# Shaping a nanobody interface against Aeromonas ParA

This site on the Aeromonas chromosome partitioning protein ParA posed a problem of mixed chemistry. Its helices presented isoleucine, leucine and valine side chains right beside arginines and an aspartate, so a binder had to cover a greasy surface without burying unpaired charges. All structures and binding effects described here were computed, and none was measured.

Target sequence: MVVAHSKGGTGKTTAAVQLAGEMGITTLVDLDRHLCLATMNELRPDDMKWRLHSNVTGEQLAALIESDQDLLIDCGGYDSNLTRAAIAYSDIVICPANDDITELRGLVAFNDTLAEIEREYDLEQPLMGHVLTAKTHPSRRDFSRLTDAVASLPHLTMLTSKLSRRNDFGIMMDAGLGVTERTATAHSEAGKEVKALATEVMGILNS

Starting nanobody (VHH): QVQLQESGGGLVQPGGSLRLSCAASGTISDIEWMGWYRQAPGKERELVASIFDDGTTLYAESVEGRFTISRDNVKNTLYLQMNSLKPEDTAMYYCRDWDSDSWGQGTQVTVSS

Here is the predicted structure of the unmutated complex.
Amino acid sequence: MVVAHSKGGTGKTTAAVQLAGEMGITTLVDLDRHLCLATMNELRPDDMKWRLHSNVTGEQLAALIESDQDLLIDCGGYDSNLTRAAIAYSDIVICPANDDITELRGLVAFNDTLAEIEREYDLEQPLMGHVLTAKTHPSRRDFSRLTDAVASLPHLTMLTSKLSRRNDFGIMMDAGLGVTERTATAHSEAGKEVKALATEVMGILNS
Amino acid sequence: QVQLQESGGGLVQPGGSLRLSCAASGTISDIEWMGWYRQAPGKERELVASIFDDGTTLYAESVEGRFTISRDNVKNTLYLQMNSLKPEDTAMYYCRDWDSDSWGQGTQVTVSS
């Protein structure tokens, strides 16, 4: 599984941490230059540490992909040979975004990158990015700016799930944890959003 | 605050061409994204083409290669050049400014033999 971010970047690290926690993924690869996952892993309890791979080479990435284990790969928001390989061999690509104009432009660029990867790797199936509405106000109902842009982009499709701007995400990220990794927050509105997202992602993976 | 007025619609034979215009007026500060929708009788309104202020364009698959969107940032005018028109292009065409969430009144395009 790959979490990639459009230019303009929002919510990718949050999405990665939340999905890893709910889906029980404990082997993560951090291709992002800021290494935010390493900082979060330091905060996690000893019995909950991820097997986190940072600063990997192409050979190390290939070995991880071939290892027949569940992986979450955080690609960040930029294009590289490593991020292209991770996307090409992924089972699902998740693209957190909101509808700020810089985010929409980033999705246009990412759509073109997906088209290039599909051609470059001669993929048999269409390469699709699944756009996750991220960091919008919880009461917001109109996402037409985002859904209209994505409807025009042949390599992107909308997830129905969202991760809203909620305090519980911030509080739990300060502990290096997903909101569903503790009972106190697992049944919160944030926890419900994460569970819905994980259910939707598992549905796509099993189809 | 932003007012949009479409023009250039009409009746045309299959294979013909039309150029739609959308003039923006009113309180115009930062129009970053504009586009054209269409709605055929009995169908939902669909996005046909859009353009960002940096010239980046998006097209529906059904019109790609036949329609060209452009904008004049000085005149705040949006254009849609429609070539190789087909009967299925018959619809009311609407201009939208995403930044102000404004819509025009629409201009009718009819492609009929």

Residues are numbered sequentially along each chain, not by an antibody scheme. Each mutant was compared with the parent sequence, meaning the best design up to that point. Mutations always refer to the nanobody, and ParA residues are identified as such.

## CDR1 and the hydrophobic patch

The first mutant was Glu32Asp + Phe52Ser. Glu32 in CDR1 had rested against ParA Ile101, while Phe52 in CDR2 had covered ParA Ile101, Arg105 and Val108. Predicted affinity decreased sharply, and the complex could not be modelled reliably. Losing a ring from a hydrophobic surface was a plausible cause, although the shorter acid may have contributed.

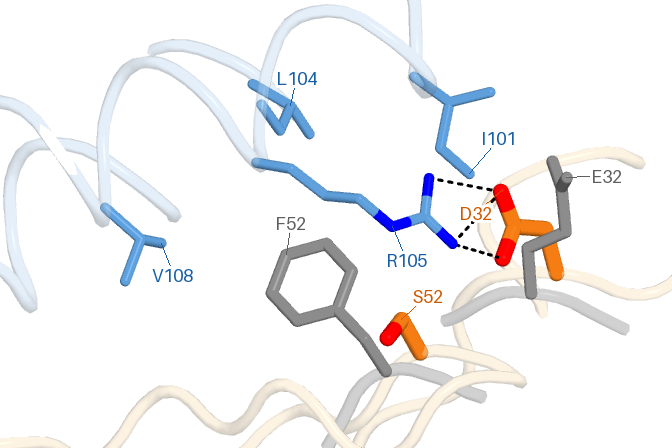
Phe52Ser + Glu32Asp near ParA Ile101, Arg105 and Val108, with old side chains gray, new ones orange and target residues blue. Only one of the repeated predictions is pictured each time, with dashes for its possible hydrogen bonds; some don't hold up in repeat predictions, and the text doesn't count them.

Next came Trp33Tyr + Thr57Ala. Trp33 had spanned ParA Leu104, Arg145 and Ala149, whereas Thr57 had no consistent partner. This mutant was predicted to bind better and became the parent sequence. Tyr33 lay against ParA Ile101 and Leu104, and Ala57 stayed out of contact. The nanobody's Asp54 gained a salt bridge to ParA Arg105, while its Leu58 lost ParA Ser152 and its Trp98 lost ParA Asp148. The smaller ring may have let the loops settle toward the hydrophobic patch, though an indirect effect of Ala57 remained possible.

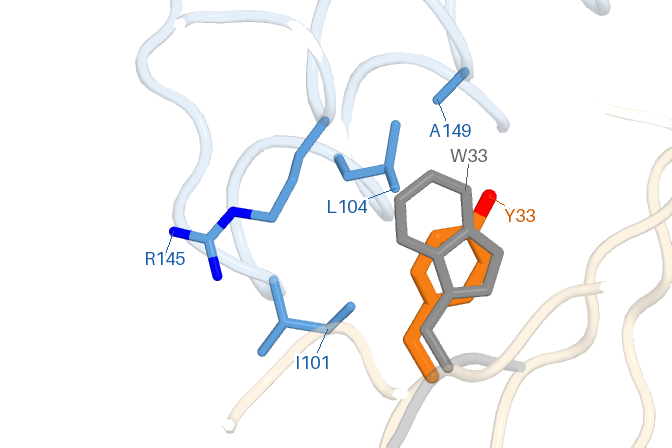
Trp33Tyr among ParA Ile101, Leu104, Arg145 and Ala149.

Glu32Asp + Tyr33Ala shortened two neighbours of ParA Ile101, of which the tyrosine also reached ParA Leu104. The pair was predicted to impair binding. Both new residues still touched Ile101, but position 33 lost Leu104. The uncovered leucine probably cost more than was recovered by new contacts from the nanobody's Arg96 to ParA Ser144 and its Trp98 to Ile101.

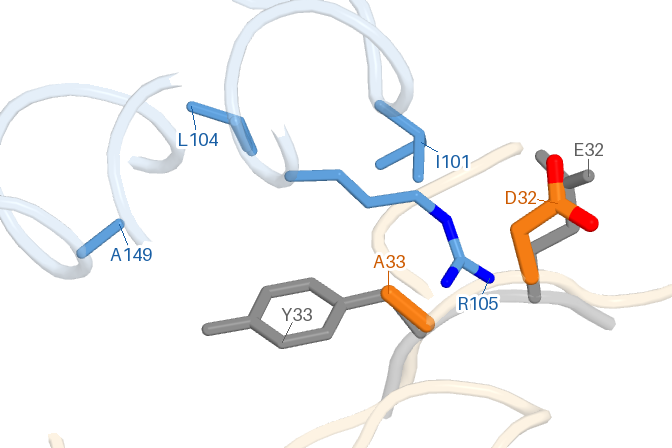
Tyr33Ala + Glu32Asp beside ParA Ile101 and Leu104.

## The charged rim and the adjoining aromatics

Asp53Gln + Arg96Gln removed two charges. Asp53 had formed a salt bridge with ParA Arg105, and Arg96 in CDR3 by now lay along ParA Arg145. Predicted affinity decreased. Gln53 only grazed Arg105 and Gln96 found no lasting partner. The nanobody's Glu32 picked up a salt bridge to Arg105 and its Trp98 reached ParA Ile101, but these apparently did not make up the loss.

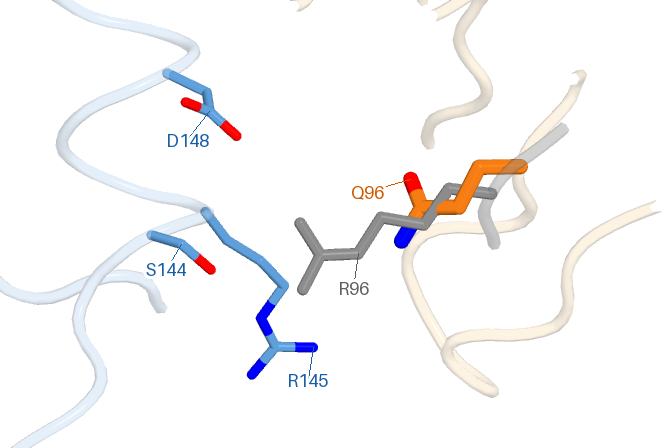
Arg96Gln near ParA Ser144, Arg145 and Asp148.

In Tyr33Ser + Phe52Asn, small polar groups replaced two rings. Both rings had touched ParA Ile101 and Leu104, with Phe52 extending to ParA Arg105 and Val108. The mutant was predicted to bind much worse, and no dependable binding orientation emerged. Serine and asparagine presumably offered too little nonpolar surface for this patch.

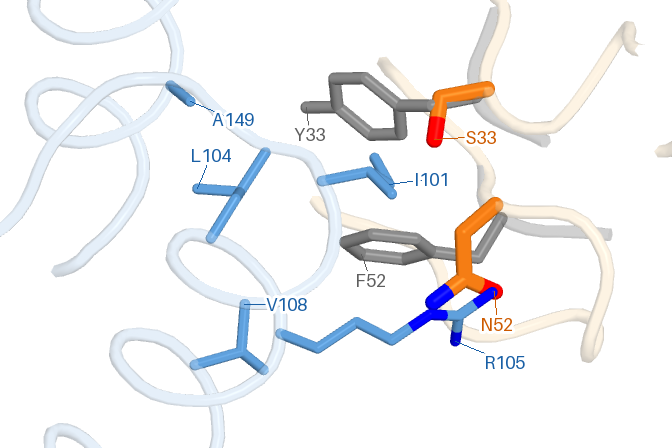
Phe52Asn + Tyr33Ser, overlaid on the parent pose, near ParA Ile101, Leu104 and Val108.

Tyr33Leu + Phe52Trp exchanged the same rings over ParA Ile101 and Leu104 for other hydrophobes. Here too predicted affinity decreased steeply, leaving the nanobody's placement uncertain. Hydrophobicity alone seemed insufficient, since leucine lacks a flat face and tryptophan needs more room than phenylalanine.

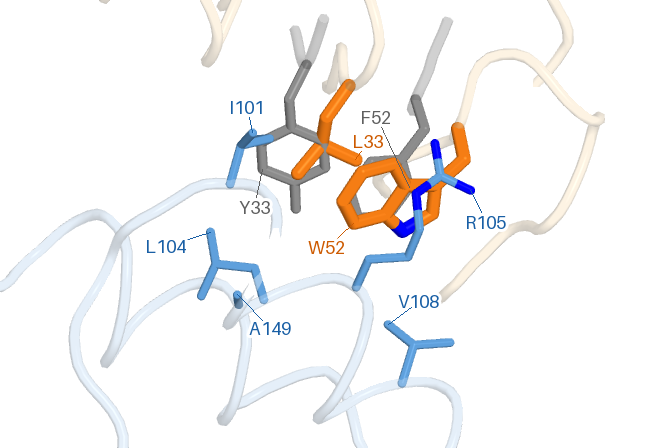
Phe52Trp + Tyr33Leu beside ParA Ile101, Leu104 and Val108.

Asp53Asn + Arg96Tyr revisited the salt bridge to ParA Arg105 and the contact with ParA Arg145. The combination was predicted to improve binding and was carried forward. Asn53 hydrogen-bonded to Arg105, the nanobody's Glu32 formed a salt bridge with that arginine, and Tyr96 just brushed Arg145. Asparagine keeps aspartate's length, unlike glutamine, and may have preserved the geometry while easing repulsion among the nanobody's nearby acids. The Glu32 bridge alone could not explain the gain, since it had also appeared in the double glutamine mutant.

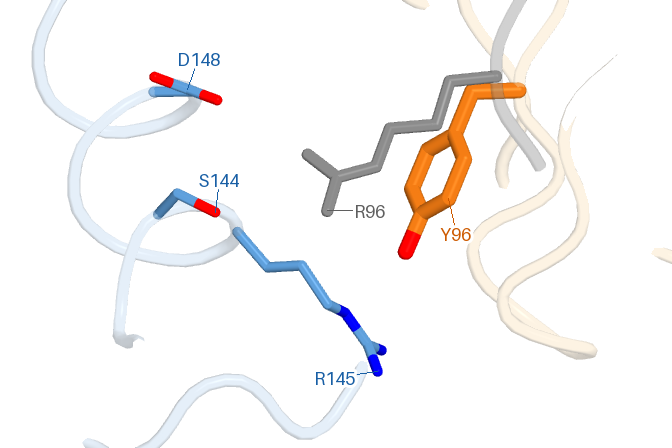
Arg96Tyr near ParA Ser144, Arg145 and Asp148.

Tyr33Ile + Trp98Thr introduced two beta-branched residues. Tyr33 had covered ParA Ile101 and Leu104, while Trp98 had touched ParA Ile101 and Arg145 and made a backbone hydrogen bond with the latter. A large decrease in predicted affinity followed, with no convincing model of the complex. These compact side chains probably could not fill the space the rings had occupied.

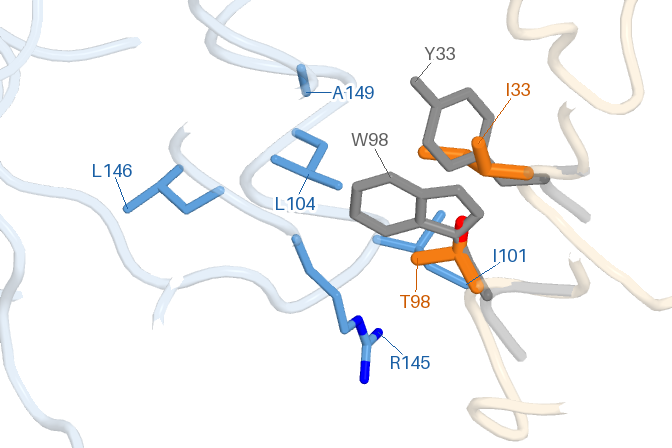
Trp98Thr + Tyr33Ile, overlaid on the parent pose, near ParA Ile101, Leu104 and Arg145.

Phe52Tyr + Asp54Glu added a hydroxyl to the ring over ParA Ile101, Leu104, Arg105 and Val108, and lengthened an acid paired with Arg105. The changes were predicted to impair binding severely, and the binding mode was unresolved. A buried hydroxyl or a displaced carboxylate could each have been responsible.

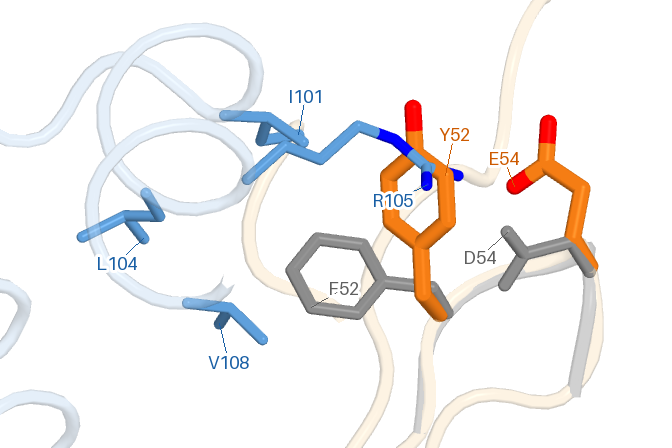
Phe52Tyr + Asp54Glu, overlaid on the parent pose, near ParA Leu104, Arg105 and Val108.

## CDR3 and the interface edges

Tyr96Arg + Trp98Phe restored the original residue at 96, where tyrosine had only skimmed ParA Arg145, and shrank the ring that had touched ParA Ile101 and Arg145. Predicted affinity increased, making this the new parent sequence. Arg96 hydrogen-bonded to ParA Ser144. Phe98 gave up Ile101 but kept both its contact and its backbone hydrogen bond with Arg145. Phenylalanine was apparently large enough to lie along the arginine, though its share of the gain could not be separated from that of Arg96.

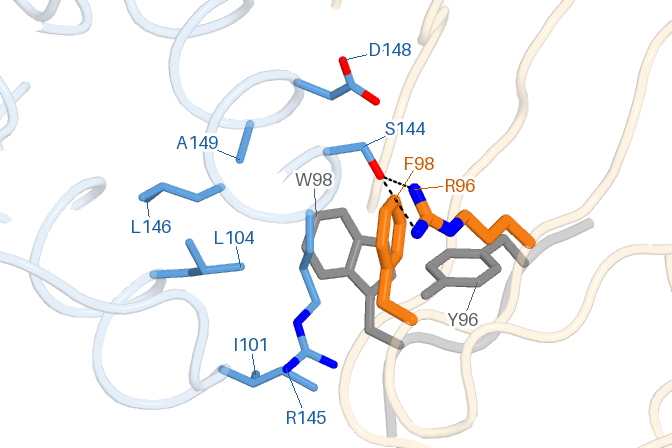
Trp98Phe + Tyr96Arg near ParA Ser144, Arg145 and Asp148.

Glu32Asp + Asp99Glu altered the lengths of two acids. Both had touched ParA Ile101, and Glu32 had also lain against ParA Arg105 while forming its salt bridge. The mutant was predicted to bind worse. Asp32 kept Ile101 and the bridge but lost the close packing with Arg105, while Glu99 traded Ile101 for a backbone hydrogen bond with ParA Arg145. Reach therefore seemed to matter even with charge conserved.

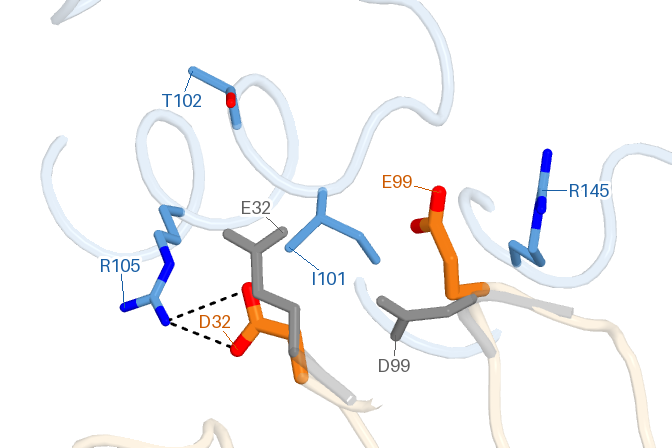
Glu32Asp + Asp99Glu near ParA Ile101, Arg105 and Arg145.

Asp30Ser + Ser100Glu changed two residues that had no regular contact with ParA. Predicted affinity was essentially unchanged, and the parent sequence was retained. Neither replacement engaged the target, as might be expected of positions outside the interface.

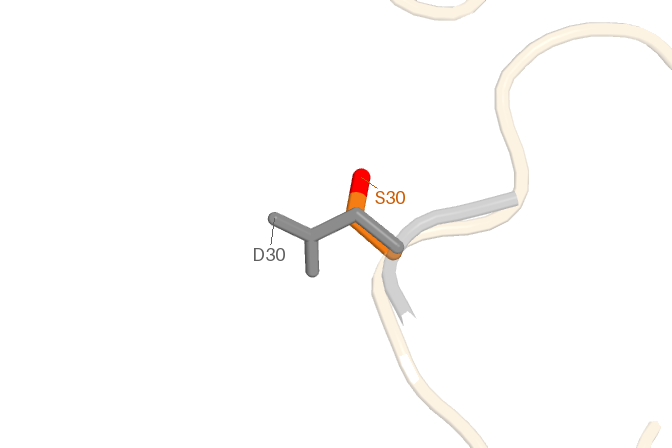
Asp30Ser, with no ParA residue close enough to be drawn.

## CDR2 and its neighbours

Tyr33Trp + Phe52Leu enlarged one ring over ParA Ile101 and Leu104 and made the other, which also reached ParA Arg105 and Val108, aliphatic. Predicted affinity decreased greatly, and the nanobody could not be placed with confidence. The starting design had accommodated Trp33, which cast some suspicion on Leu52, although the surrounding sequence had since changed.

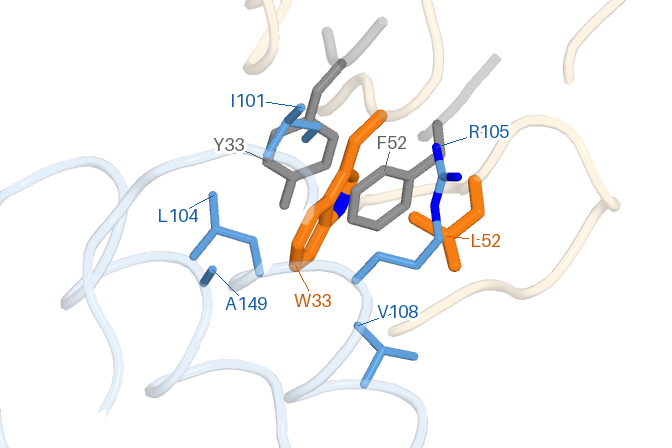
Tyr33Trp + Phe52Leu beside ParA Ile101, Leu104 and Val108.

With Tyr33Leu + Asn53Phe, the residues replaced were the tyrosine on ParA Ile101 and Leu104 and the hydrogen-bond partner of ParA Arg105. This pair was predicted to bind far worse and gave no trustworthy complex. Phenylalanine's side chain could not have supplied that hydrogen bond, and leucine may again have fitted poorly.

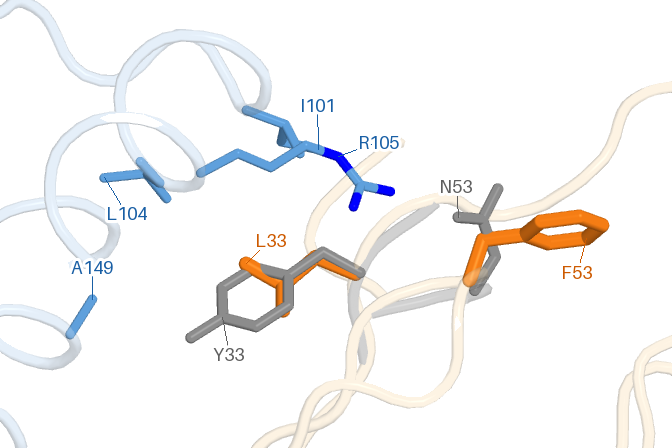
Tyr33Leu + Asn53Phe, overlaid on the parent pose, near ParA Ile101, Leu104 and Arg105.

Thr56Arg + Arg96Ser involved a threonine at the fringe of ParA Val108 and the arginine bonded to ParA Ser144. It was predicted to impair binding heavily, with no clear docking arrangement. Serine was probably too short to reach the target, and Arg56 may have brought unwelcome bulk and positive charge near ParA Arg105.

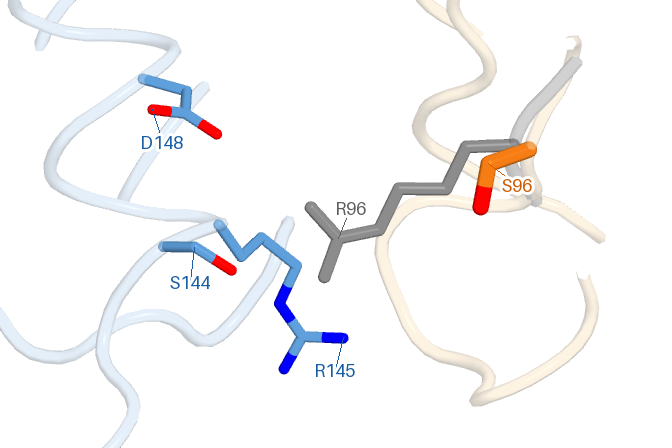
Arg96Ser, overlaid on the parent pose, near ParA Ser144, Arg145 and Asp148.

Asp54Thr + Leu58Arg replaced an acid paired with ParA Arg105 and a leucine resting on ParA Val108, Ser152 and Leu153. The decrease in predicted affinity was large, and the modelled orientation was unreliable. Either losing the salt bridge or pushing a charge onto a mostly nonpolar surface could have accounted for it.

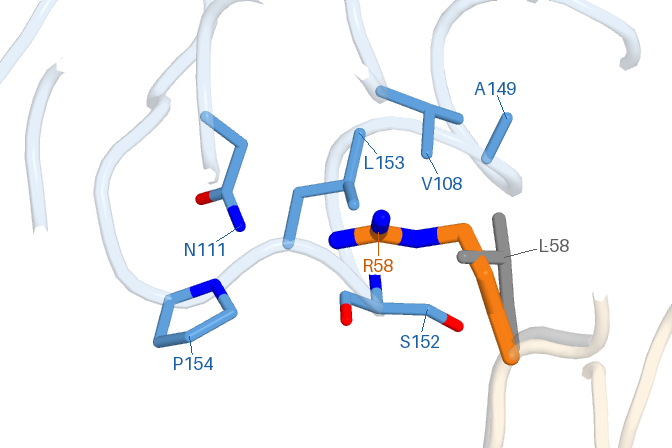
Leu58Arg, overlaid on the parent pose, near ParA Val108, Ser152 and Leu153.

Tyr33Trp + Tyr59Asn changed the tyrosine on ParA Ile101 and Leu104 and another that lightly touched ParA Ser152. The mutant was predicted to bind much worse. Trp33 kept both contacts and added ParA Ala149, and Asn59 remained marginal. However, the nanobody's Glu32 lost ParA Arg105, salt bridge included, and its Phe52 lost Leu104. The bigger ring may have displaced its neighbours, although Asn59 could also have unsettled the loop.

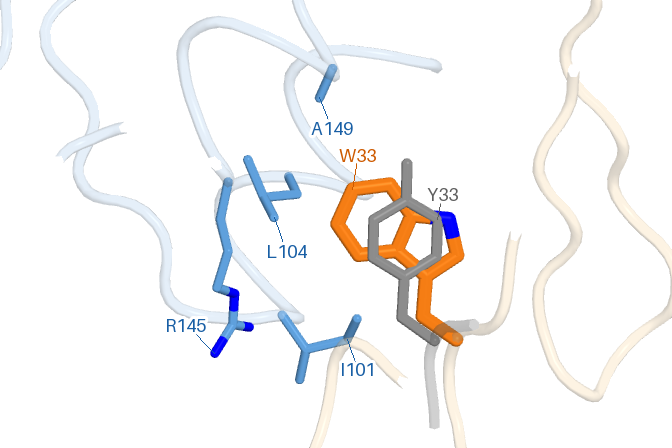
Tyr33Trp among ParA Ile101, Leu104, Arg145 and Ala149.

Asp54Pro + Phe98Trp altered a salt-bridge partner of ParA Arg105 and the ring lying along ParA Arg145. Predicted affinity decreased drastically, and no credible bound structure was obtained. Since earlier parent sequences had carried Trp98, proline was the likelier cause, removing a charge and constraining the CDR2 backbone.

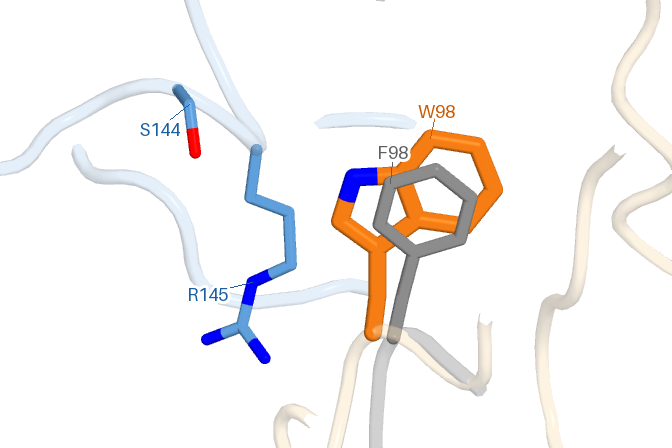
Phe98Trp, overlaid on the parent pose, beside ParA Ser144 and Arg145.

## The whole interface

The best design overall came from the Tyr96Arg + Trp98Phe mutant and differed from the start by Trp33Tyr + Asp53Asn + Thr57Ala + Trp98Phe. It was predicted to bind far better than the starting nanobody, with moderate confidence in the modelled interface.

Final sequence: QVQLQESGGGLVQPGGSLRLSCAASGTISDIEYMGWYRQAPGKERELVASIFNDGTALYAESVEGRFTISRDNVKNTLYLQMNSLKPEDTAMYYCRDFDSDSWGQGTQVTVSS

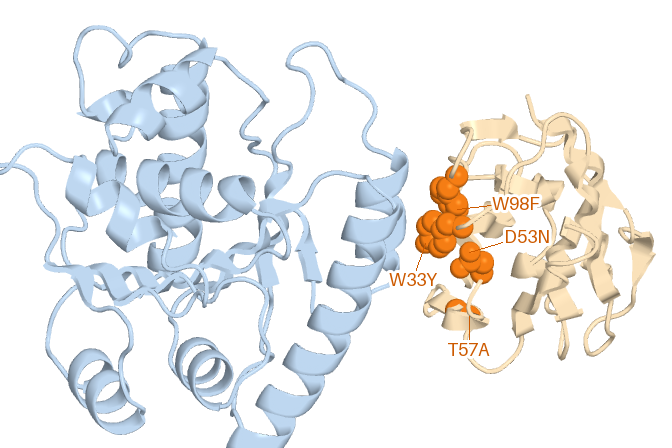
The whole final complex, with ParA pale blue, the nanobody pale orange and side chains that differ from the start as orange spheres.

Because mutations came in pairs, the preferences at individual positions remained inferences. Over ParA Ile101, Leu104 and Val108, the predictions favored medium-sized aromatics, Tyr33 and Phe52, with hydrophobic Leu58 extending the cover to ParA Leu153. Around ParA Arg105, they favored a long acid at 32, a short acid at 54 and a short neutral amide at 53.

On the other helix, the favored arrangement was Phe98 along ParA Arg145 and a long hydrogen-bond donor, Arg96, reaching ParA Ser144. Framework Tyr37 and Leu47 met ParA Asp148 but were never varied, and neither was the nanobody's Asp101, which sat close to the like-charged ParA Asp142. Positions 30 and 100 appeared tolerant.

The predictions argued against replacing Phe52 or Asp54, even conservatively, against shortening Glu32, and against small, aliphatic or oversized residues at 33. They also disfavored a charge at 58 and a small residue at 96 or 98.